Student: The target is an XRE family transcriptional regulator from Conexibacter, possibly just one domain of it, and the site spans helices and their adjoining loops. The binder is an antibody Fv.

Target sequence: MREPSPYLSAFARTLRRQRRKQDLSQEALADASGVSAKHIGEIERENKEPGITTALRLVDGLEEPLGEFFTRVEDRLRGG

Starting binder: VH: EVQLQESGPSLVKPSQTLSLTCSVTGDKKTGGSLSWIRKFPGNKLEYMGYISYKDEVDYHPSLKSRISITRDTSKNQHYLQLSSVTTEDTATYYCANYHTGYWGEGTLVTVSA VL: DIVLTQSPATLSVTPGDSVSLSCRASQSVFFTLHWYQQKSHESPRLLIKYADILASGIPSRFSGSGSGTDFTLSINSVETEDFGMYFCQQRFFGKSTFGGGTKLEIK

In silico complex, binder last:
Amino acid sequence: MREPSPYLSAFARTLRRQRRKQDLSQEALADASGVSAKHIGEIERENKEPGITTALRLVDGLEEPLGEFFTRVEDRLRGG
Amino acid sequence: EVQLQESGPSLVKPSQTLSLTCSVTGDKKTGGSLSWIRKFPGNKLEYMGYISYKDEVDYHPSLKSRISITRDTSKNQHYLQLSSVTTEDTATYYCANYHTGYWGEGTLVTVSA
Amino acid sequence: DIVLTQSPATLSVTPGDSVSLSCRASQSVFFTLHWYQQKSHESPRLLIKYADILASGIPSRFSGSGSGTDFTLSINSVETEDFGMYFCQQRFFGKSTFGGGTKLEIK
């Protein structure tokens, strides 16, 4: 089995953490982002890599500043 | 289902403070962020502001000196206060879930002497 | 501040016609442009999110297109229940603005 890339892992874990911190279900984030709940689940389980547009829609749906979100992603890449 | 319900007085006198409550009910997690929007006679919509899940607020610049948006998480309620109202503040007022874009039913507030 | 300009202000059509409604942003909003329908005495209903994604439960005769500054809502074969107001909204990290609306009315 192929391991997920460090980039996917960092993004997926940051996404899941920020979503749960806001008490958002995957379904609520789907409504907010226009990305299906199934696709969000696949991304968060590190089974599917999102394209750039999908990734940015997800971050916009979280209401997190884009720079702050990707700073968290960078932090995971360095330490994780 | 998540539901949003605005409540408050339907008639307010000029110079008074308009106070509205938005009650959030339902069984789905939809986050804690909420927006207030109003629709003027003539069908023009104006975003008034929002409050985030961290209680950070953003207000439309034209309202900044008169508006206050707060919430009480223990009651699942959000509050709008608009001070020093005039007849130009007559509108239907809505709360909307910021993340999902679902809107409440709206409540008409008339400002009249 | 981002200004959204909708045109035309009023569009008179016969059921069965196909129509396009325009929303133009004063600066790029990328894909963060959404469309709402509001019928008389109802709350706004989300039709299209992120320029071209059909919201749940919305008929396929509605579609959206555009990016950046120029956006279009299309209704293929207008039905009688489609008459009402249509608004575009941009929503970008806590700031939100609405267009002035297009009234779709029966000819």
């Amino acid at each position: 089995m192929r391991e997920p890339s460090p980039y996917l892992s960092a993004f997926a874990r940051t996404l899941r953490r920020q979503r749960r911190k806001q008490d958002l279900s995957q379904e609520a984030l789907a409504d907010a982002s226009g990305v299906s709940a199934k696709h969000i689940g696949e991304i968060e389980r590190e089974n599917k890599e999102p394209g750039i547009t999908t990734a940015l829609r997800l971050v916009d749906g979280l209401e997190e500043p884009l720079g702050e979100f990707f700073t968290r992603v960078e932090d995971r890449l360095r330490g994780g | 289902e998540v539901q949003l319900q605005e409540s408050g007085p339907s008639l307010v006198k000029p110079s008074q403070t308009l106070s509205l409550t938005c009650s959030v009910t339902g069984d789905k997690k939809t986050g804690g962020s909420l927006s207030w929007i109003r629709k003027f006679p003539g069908n023009k919509l104006e975003y008034m502001g929002y409050i985030s899940y961290k209680d950070e607020v953003d207000y439309h610049p034209s309202l900044k000196s008169r508006i206050s948006i707060t919430r009480d998480t223990s009651k699942n309620q959000h509050y709008l206060q608009l001070s020093s109202v005039t007849t130009e503040d007559t509108a239907t007022y809505y709360c909307a879930n910021y993340h999902t874009g679902y809107w409440g039913e709206g409540t008409l507030v008339t400002v009249s002497a | 501040d981002i200004v959204l300009t909708q045109s035309p202000a009023t569009l008179s059509v016969t059921p069965g016609d196909s129509v396009s409604l325009s929303c133009r942003a004063s600066q790029s909003v990328f894909f963060t442009l959404h469309w709402y329908q509001q019928k008389s005495h109802e709350s706004p209903r989300l039709l299209i999110k992120y320029a071209d994604i059909l919201a749940s439960g919305i008929p396929s005769r509605f579609s959206g297109s555009g990016s950046g500054t120029d956006f279009t809502l299309s209704i293929n074969s207008v039905e009688t229940e489609d008459f009402g107001m249509y608004f575009c909204q941009q929503r970008f990290f806590g700031k939100s603005t609405f267009g002035g609306g297009t009234k779709l009315e029966i000819k």

Which residues make up the site?

Tutor: The helices contribute residues such as Gln22, Ala32, Arg57 and Asp60, and the loops add Leu24, Gly34 and Glu63. Target residues have no prefix, while H: and L: mark the binder's heavy and light chains, each numbered sequentially. All structures and outcomes here are computed predictions, not measurements. Each trial is compared with the baseline, the best design so far.

Student: If the binder carried L:T32F, in CDR-L1, would its predicted binding get stronger?

Tutor: No, it would stay about the same. L:Thr32 only grazes Asp60, whereas phenylalanine packs against it, and L:Phe31 gains contact with Thr53. However, L:Tyr50 stops packing on Asp60, so the changes may cancel out. The baseline stays.

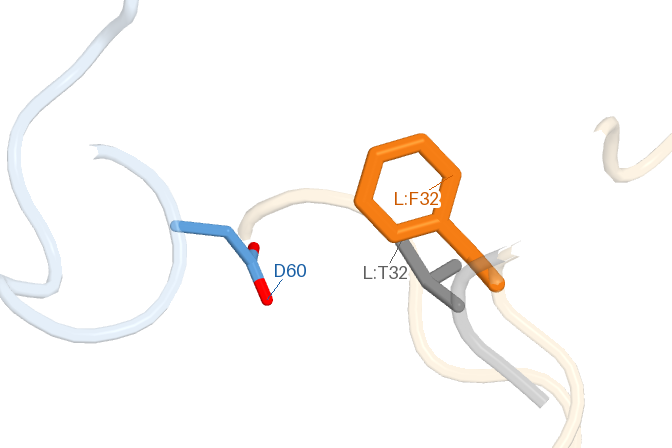
L:T32F beside Asp60, with the old side chain gray, the new one orange and target residues blue. The close-ups each come from a single predicted structure, whose polar contacts are dashed; the text goes by what most predictions agree on, which may be fewer bonds.

Student: Is complex formation favoured or disfavoured by H:Y53D, in CDR-H2?

Tutor: Disfavoured, the predictions say. H:Tyr53 rests against Gln22, and with aspartate there the binder has no reliable placement. A short acidic side chain plausibly cannot replace the ring's broad surface. We keep tyrosine.

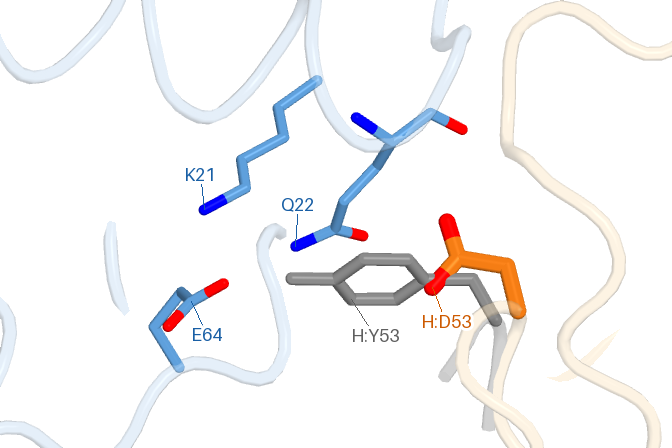
H:Y53D laid onto the earlier design's pose, near Lys21, Gln22 and Glu64.

Student: Would H:H99F, in CDR-H3, make the binder better?

Tutor: Probably not; it looks worse. H:His99 packs against Leu24 and Ala32 and makes a backbone-to-backbone hydrogen bond with Ala32. The phenylalanine variant yields no trustworthy complex and is dropped. This position may need a polar side chain despite those nonpolar neighbours.

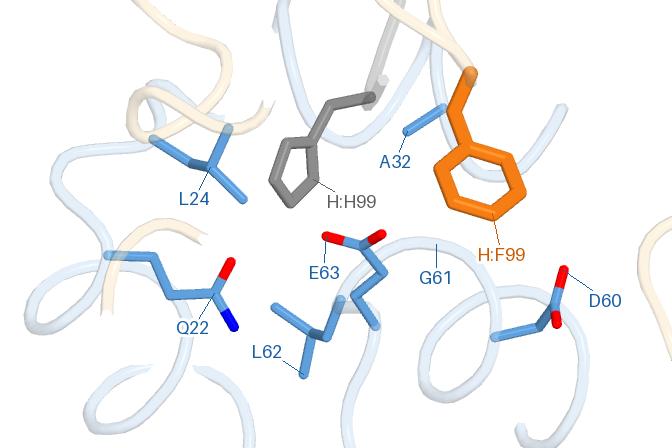
H:H99F laid onto the earlier design's pose, with Gln22, Leu24, Ala32 and Glu63 among the surrounding residues.

Student: How does L:I53Y, in CDR-L2, fare against the baseline?

Tutor: It is predicted to fare worse. L:Ile53 lies against Gly34 and Arg57, while tyrosine leaves the docking uncertain. Packing against glycine means approaching the target's backbone closely, so there may be little room for a ring. Isoleucine stays.

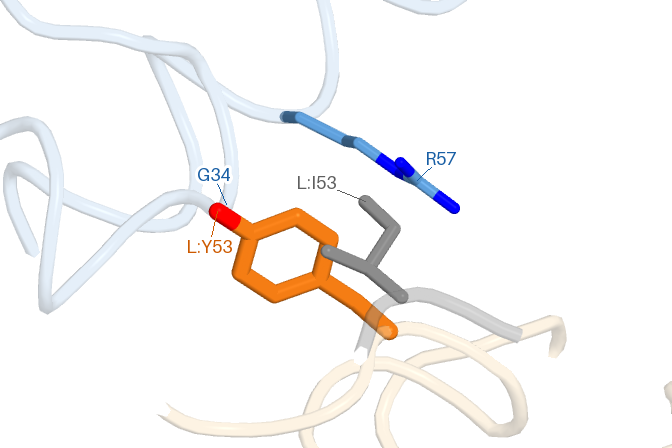
L:I53Y beside Gly34 and Arg57.

Student: Does H:H99R leave binding intact?

Tutor: Yes, and it is expected to improve it. Arginine keeps the packing on Leu24 and Ala32, hydrogen-bonds to Gln22, and reaches Glu63 for both packing and a salt bridge. H:Tyr53 also gains a hydrogen bond to Gln22. The backbone bond to Ala32 goes, as does a salt bridge between H:Lys29 and Asp23.

Arginine's long stem and charged tip seem to suit a spot with both nonpolar and acidic neighbours. This becomes the baseline.

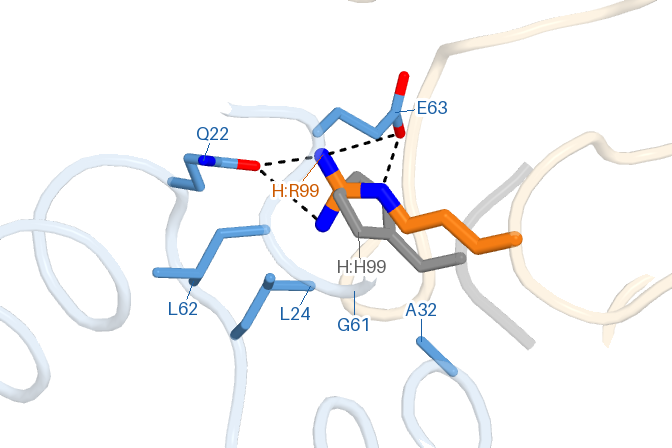
H:H99R among Gln22, Leu24, Ala32 and Glu63.

Student: Does H:Y53H strengthen or weaken the complex?

Tutor: It weakens the modelled complex. In this baseline, H:Tyr53 hydrogen-bonds to Gln22 and Glu64 and packs against Gln22 and Glu63. Histidine holds on to Gln22 but loses both glutamates, perhaps because its smaller ring falls short. Tyrosine remains.

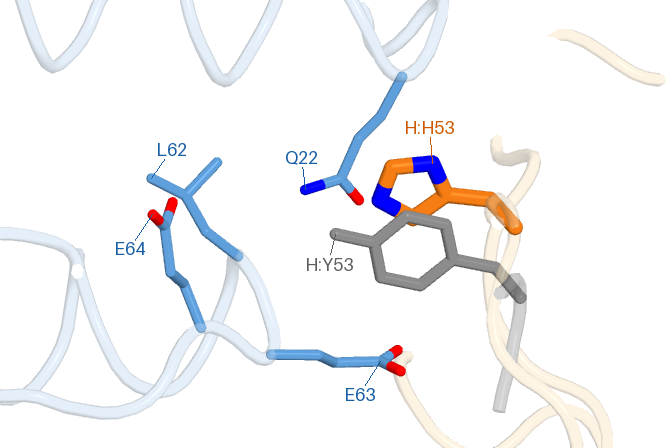
H:Y53H near Gln22, Glu63 and Glu64.

Student: With H:S33L in CDR-H1 and H:R99Y together, would binding get stronger?

Tutor: No, predicted binding would weaken sharply, and the pair is discarded. H:Ser33 hydrogen-bonds to Glu63, and H:Arg99 forms a salt bridge with it. Leucine cannot make that hydrogen bond, tyrosine lacks the charge, and no dependable binding arrangement emerges. Depriving Glu63 of both partners is a plausible cause, though the blame cannot be divided.

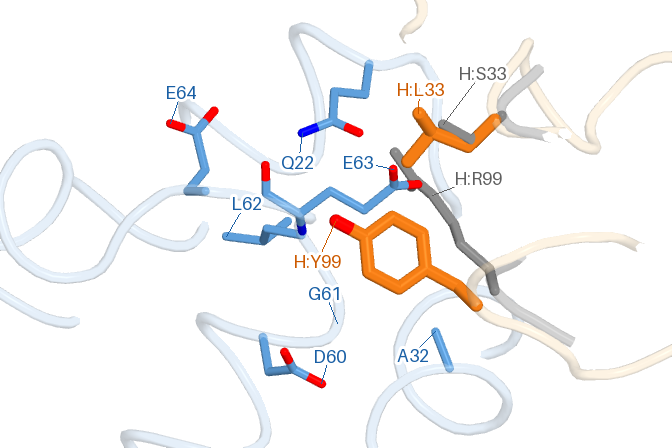
H:S33L and H:R99Y laid onto the earlier design's pose, around Gln22, Ala32 and Glu63.

Student: Is complex formation favoured or disfavoured by L:Y50I, in CDR-L2?

Tutor: Strongly disfavoured in the prediction. L:Tyr50 packs against Ser33, Arg57 and Asp60, and hydrogen-bonds to Asp60 and the backbone of Ala32. With isoleucine, the binder finds no convincing position. Both the flat ring and its hydroxyl are gone, probably removing a link between two target helices. We keep the baseline.

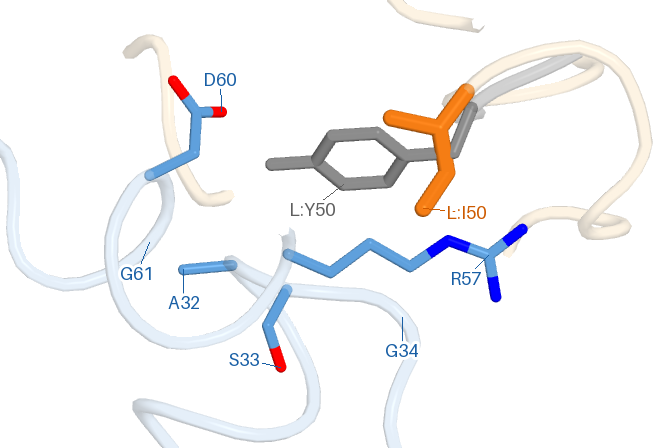
L:Y50I laid onto the earlier design's pose, near Ala32, Ser33, Arg57 and Asp60.

Student: Would H:T30R in CDR-H1, with H:Y98T in CDR-H3, make the binder better?

Tutor: Probably not; the pair looks worse and is set aside. Where H:Thr30 only brushes Leu24 and Ala28, arginine packs on Ala28 and forms a salt bridge with Asp31. But threonine loses the packing of H:Tyr98 on Glu63. H:Tyr53 also loses its packing there, and both it and H:Arg99 lose their hydrogen bonds to Gln22. These losses seem to outweigh the new bridge, though neither substitution is tested alone.

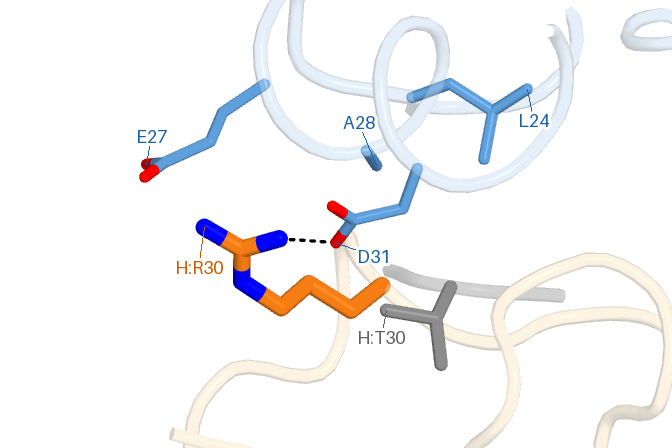
H:T30R near Leu24, Ala28 and Asp31.

Student: How does H:K29V in CDR-H1, with L:F93T in CDR-L3, compare with the baseline?

Tutor: It is predicted to fare worse, so neither is kept. H:Lys29 by now only skims Asp23, Leu24 and Ala28, while L:Phe93 packs against Glu64 and Pro65. The variant cannot be placed with confidence. Losing the ring could cost useful packing, but the valine might also disturb its own loop.

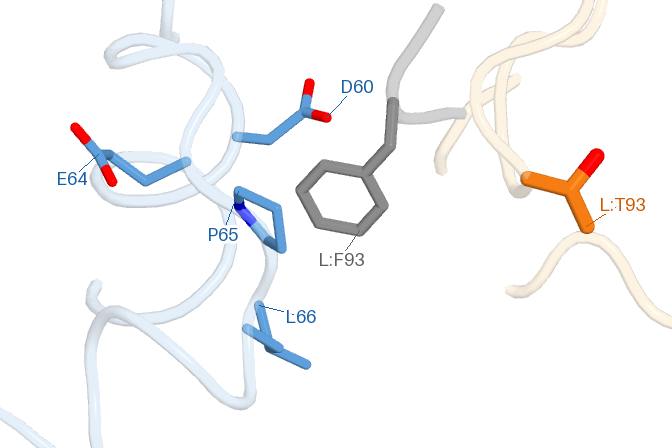
L:F93T laid onto the earlier design's pose, near Glu64, Pro65 and Leu66.

Student: Does L:T32F, combined with L:G94N in CDR-L3, leave binding intact?

Tutor: Yes, and predicted binding improves. Neither original residue touches the target consistently. L:Phe32 now packs on Asp60 and L:Phe31 on Thr53, while L:Asn94 makes no lasting contact. H:Tyr53 loses its packing on Glu63, and the framework residue L:Lys49 its packing on Gly34.

L:T32F alone was neutral on an earlier baseline, so the asparagine might help indirectly, or the phenylalanine might work better alongside H:Arg99. The contacts do not settle it. Both substitutions enter the baseline.

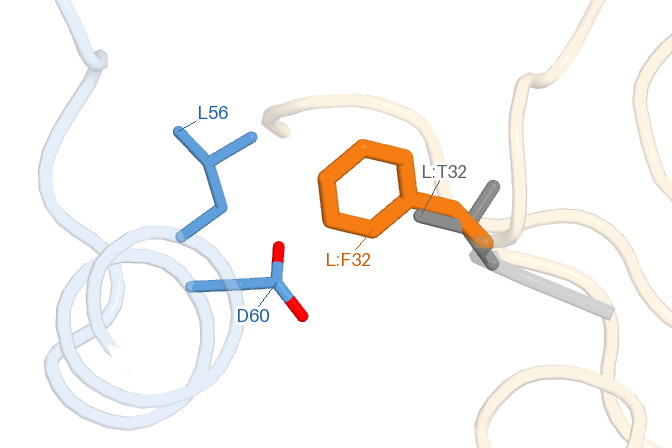
L:T32F beside Leu56 and Asp60.

Student: Does H:Y53R strengthen or weaken the complex?

Tutor: It is predicted to weaken it. Arginine packs on Gln22 as tyrosine does, and H:Ser33 even gains a backbone hydrogen bond to Glu63, so the contacts do not explain the decline. A flexible chain may simply fit less well than a rigid ring. Tyrosine stays.

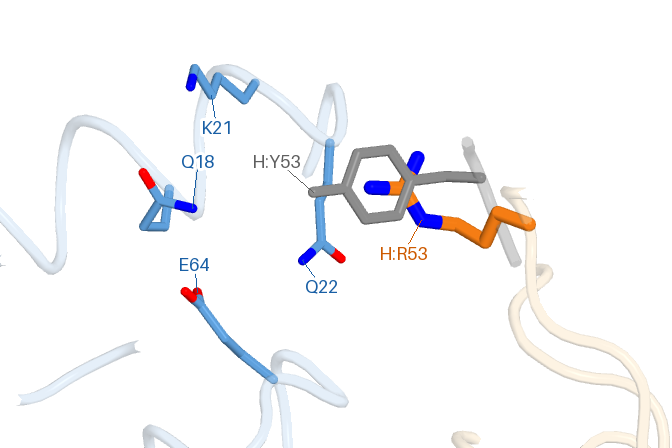
H:Y53R near Gln18, Lys21, Gln22 and Glu64.

Student: If the binder carried H:G101Y, in CDR-H3, would its binding get stronger?

Tutor: Yes, it is expected to. H:Gly101 has no stable contact, whereas tyrosine packs against Ala32 and hydrogen-bonds to its backbone. Elsewhere, H:Thr30 packs on Ala28, H:Ser33 gains a backbone hydrogen bond to Glu63, and H:Tyr98 hydrogen-bonds to Asp60. The ring appears to fill unused space and may help seat the neighbouring residues. This is the new baseline.

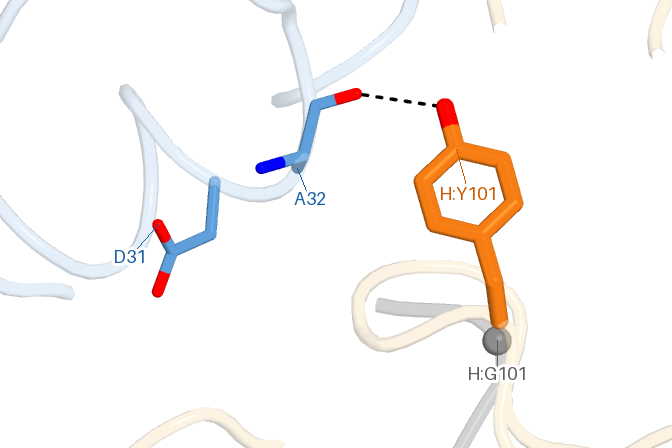
H:G101Y beside Asp31 and Ala32.

Student: Is complex formation favoured or disfavoured by H:Y53W?

Tutor: Neither; the prediction is about the same, and the baseline stands. H:Tyr53 here hydrogen-bonds to Gln22 and packs on Gln22 and Glu63, while tryptophan keeps only the packing on Gln22. Since histidine kept the hydrogen bond yet did worse, a large aromatic surface seems to matter more than that bond.

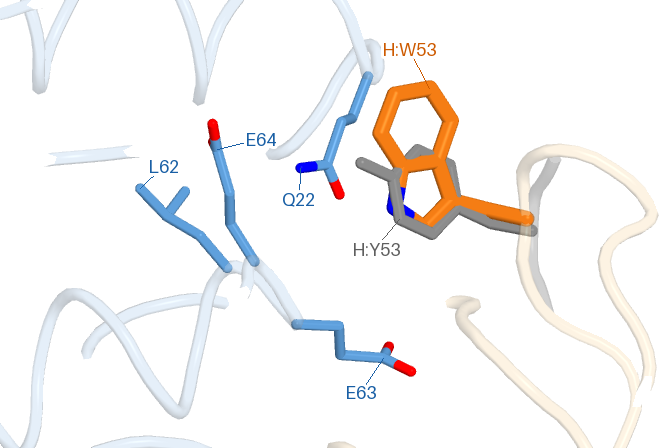
H:Y53W near Gln22, Glu63 and Glu64.

Student: Would H:Y101F make the binder better?

Tutor: Probably not; it looks worse. Without the hydroxyl, the hydrogen bond to the Ala32 backbone disappears and the ring hardly meets that residue. This suggests the hydroxyl holds the ring in place, so tyrosine is retained.

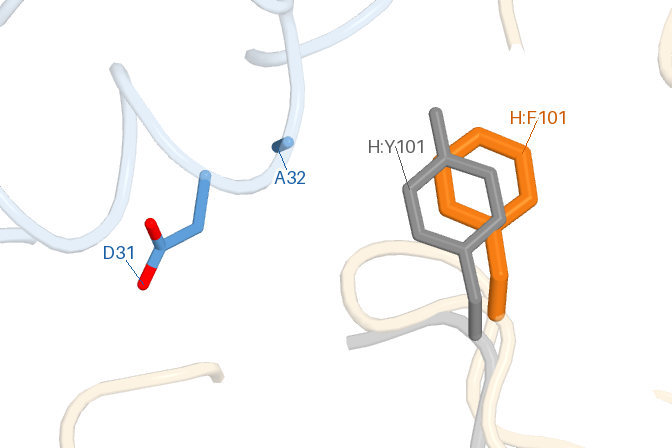
H:Y101F beside Asp31 and Ala32.

Student: Which design is best overall?

Tutor: The one carrying H:H99R, L:T32F, L:G94N and H:G101Y. Its predicted binding is far better than the starting design's, and its interface is modelled with confidence.

Final binder: VH: EVQLQESGPSLVKPSQTLSLTCSVTGDKKTGGSLSWIRKFPGNKLEYMGYISYKDEVDYHPSLKSRISITRDTSKNQHYLQLSSVTTEDTATYYCANYRTYYWGEGTLVTVSA VL: DIVLTQSPATLSVTPGDSVSLSCRASQSVFFFLHWYQQKSHESPRLLIKYADILASGIPSRFSGSGSGTDFTLSINSVETEDFGMYFCQQRFFNKSTFGGGTKLEIK

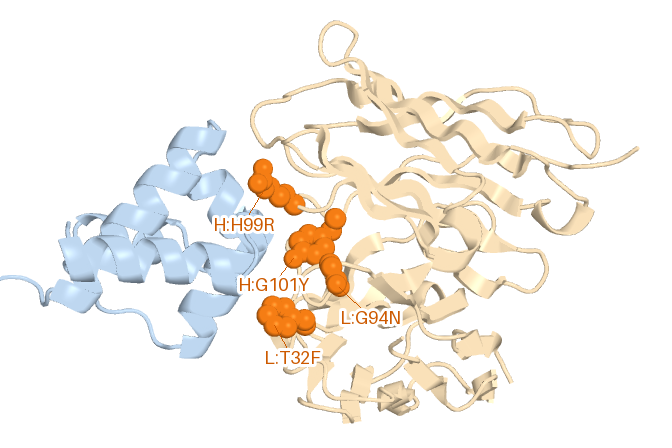
The whole final complex, with the target pale blue, the binder pale orange and side chains that differ from the start as orange spheres.

Student: What does this target want from a binder?

Tutor: The predictions favour polar partners around Glu63. H:Arg99 supplies the positive charge while also bonding to Gln22 and the backbone of Gly61 and Leu62, with H:Ser33 and H:Tyr98 alongside. They favour tyrosines at L:50 and H:101, which combine packing with hydrogen bonds to the Ala32 backbone, and a large aromatic at H:53 against Gln22. Nonpolar side chains complete the interface: L:Ile53 on Gly34 and Arg57, L:Phe31 on Thr53, Leu56 and Arg57, L:Phe32 on Asp60, and L:Phe93 on Leu66.

They argue against phenylalanine at H:99 or H:101, isoleucine at L:50, tyrosine at L:53, and small or charged residues at H:53. Replacing H:Ser33, H:Tyr98 or L:Phe93 also looks risky, although that evidence comes only from paired substitutions.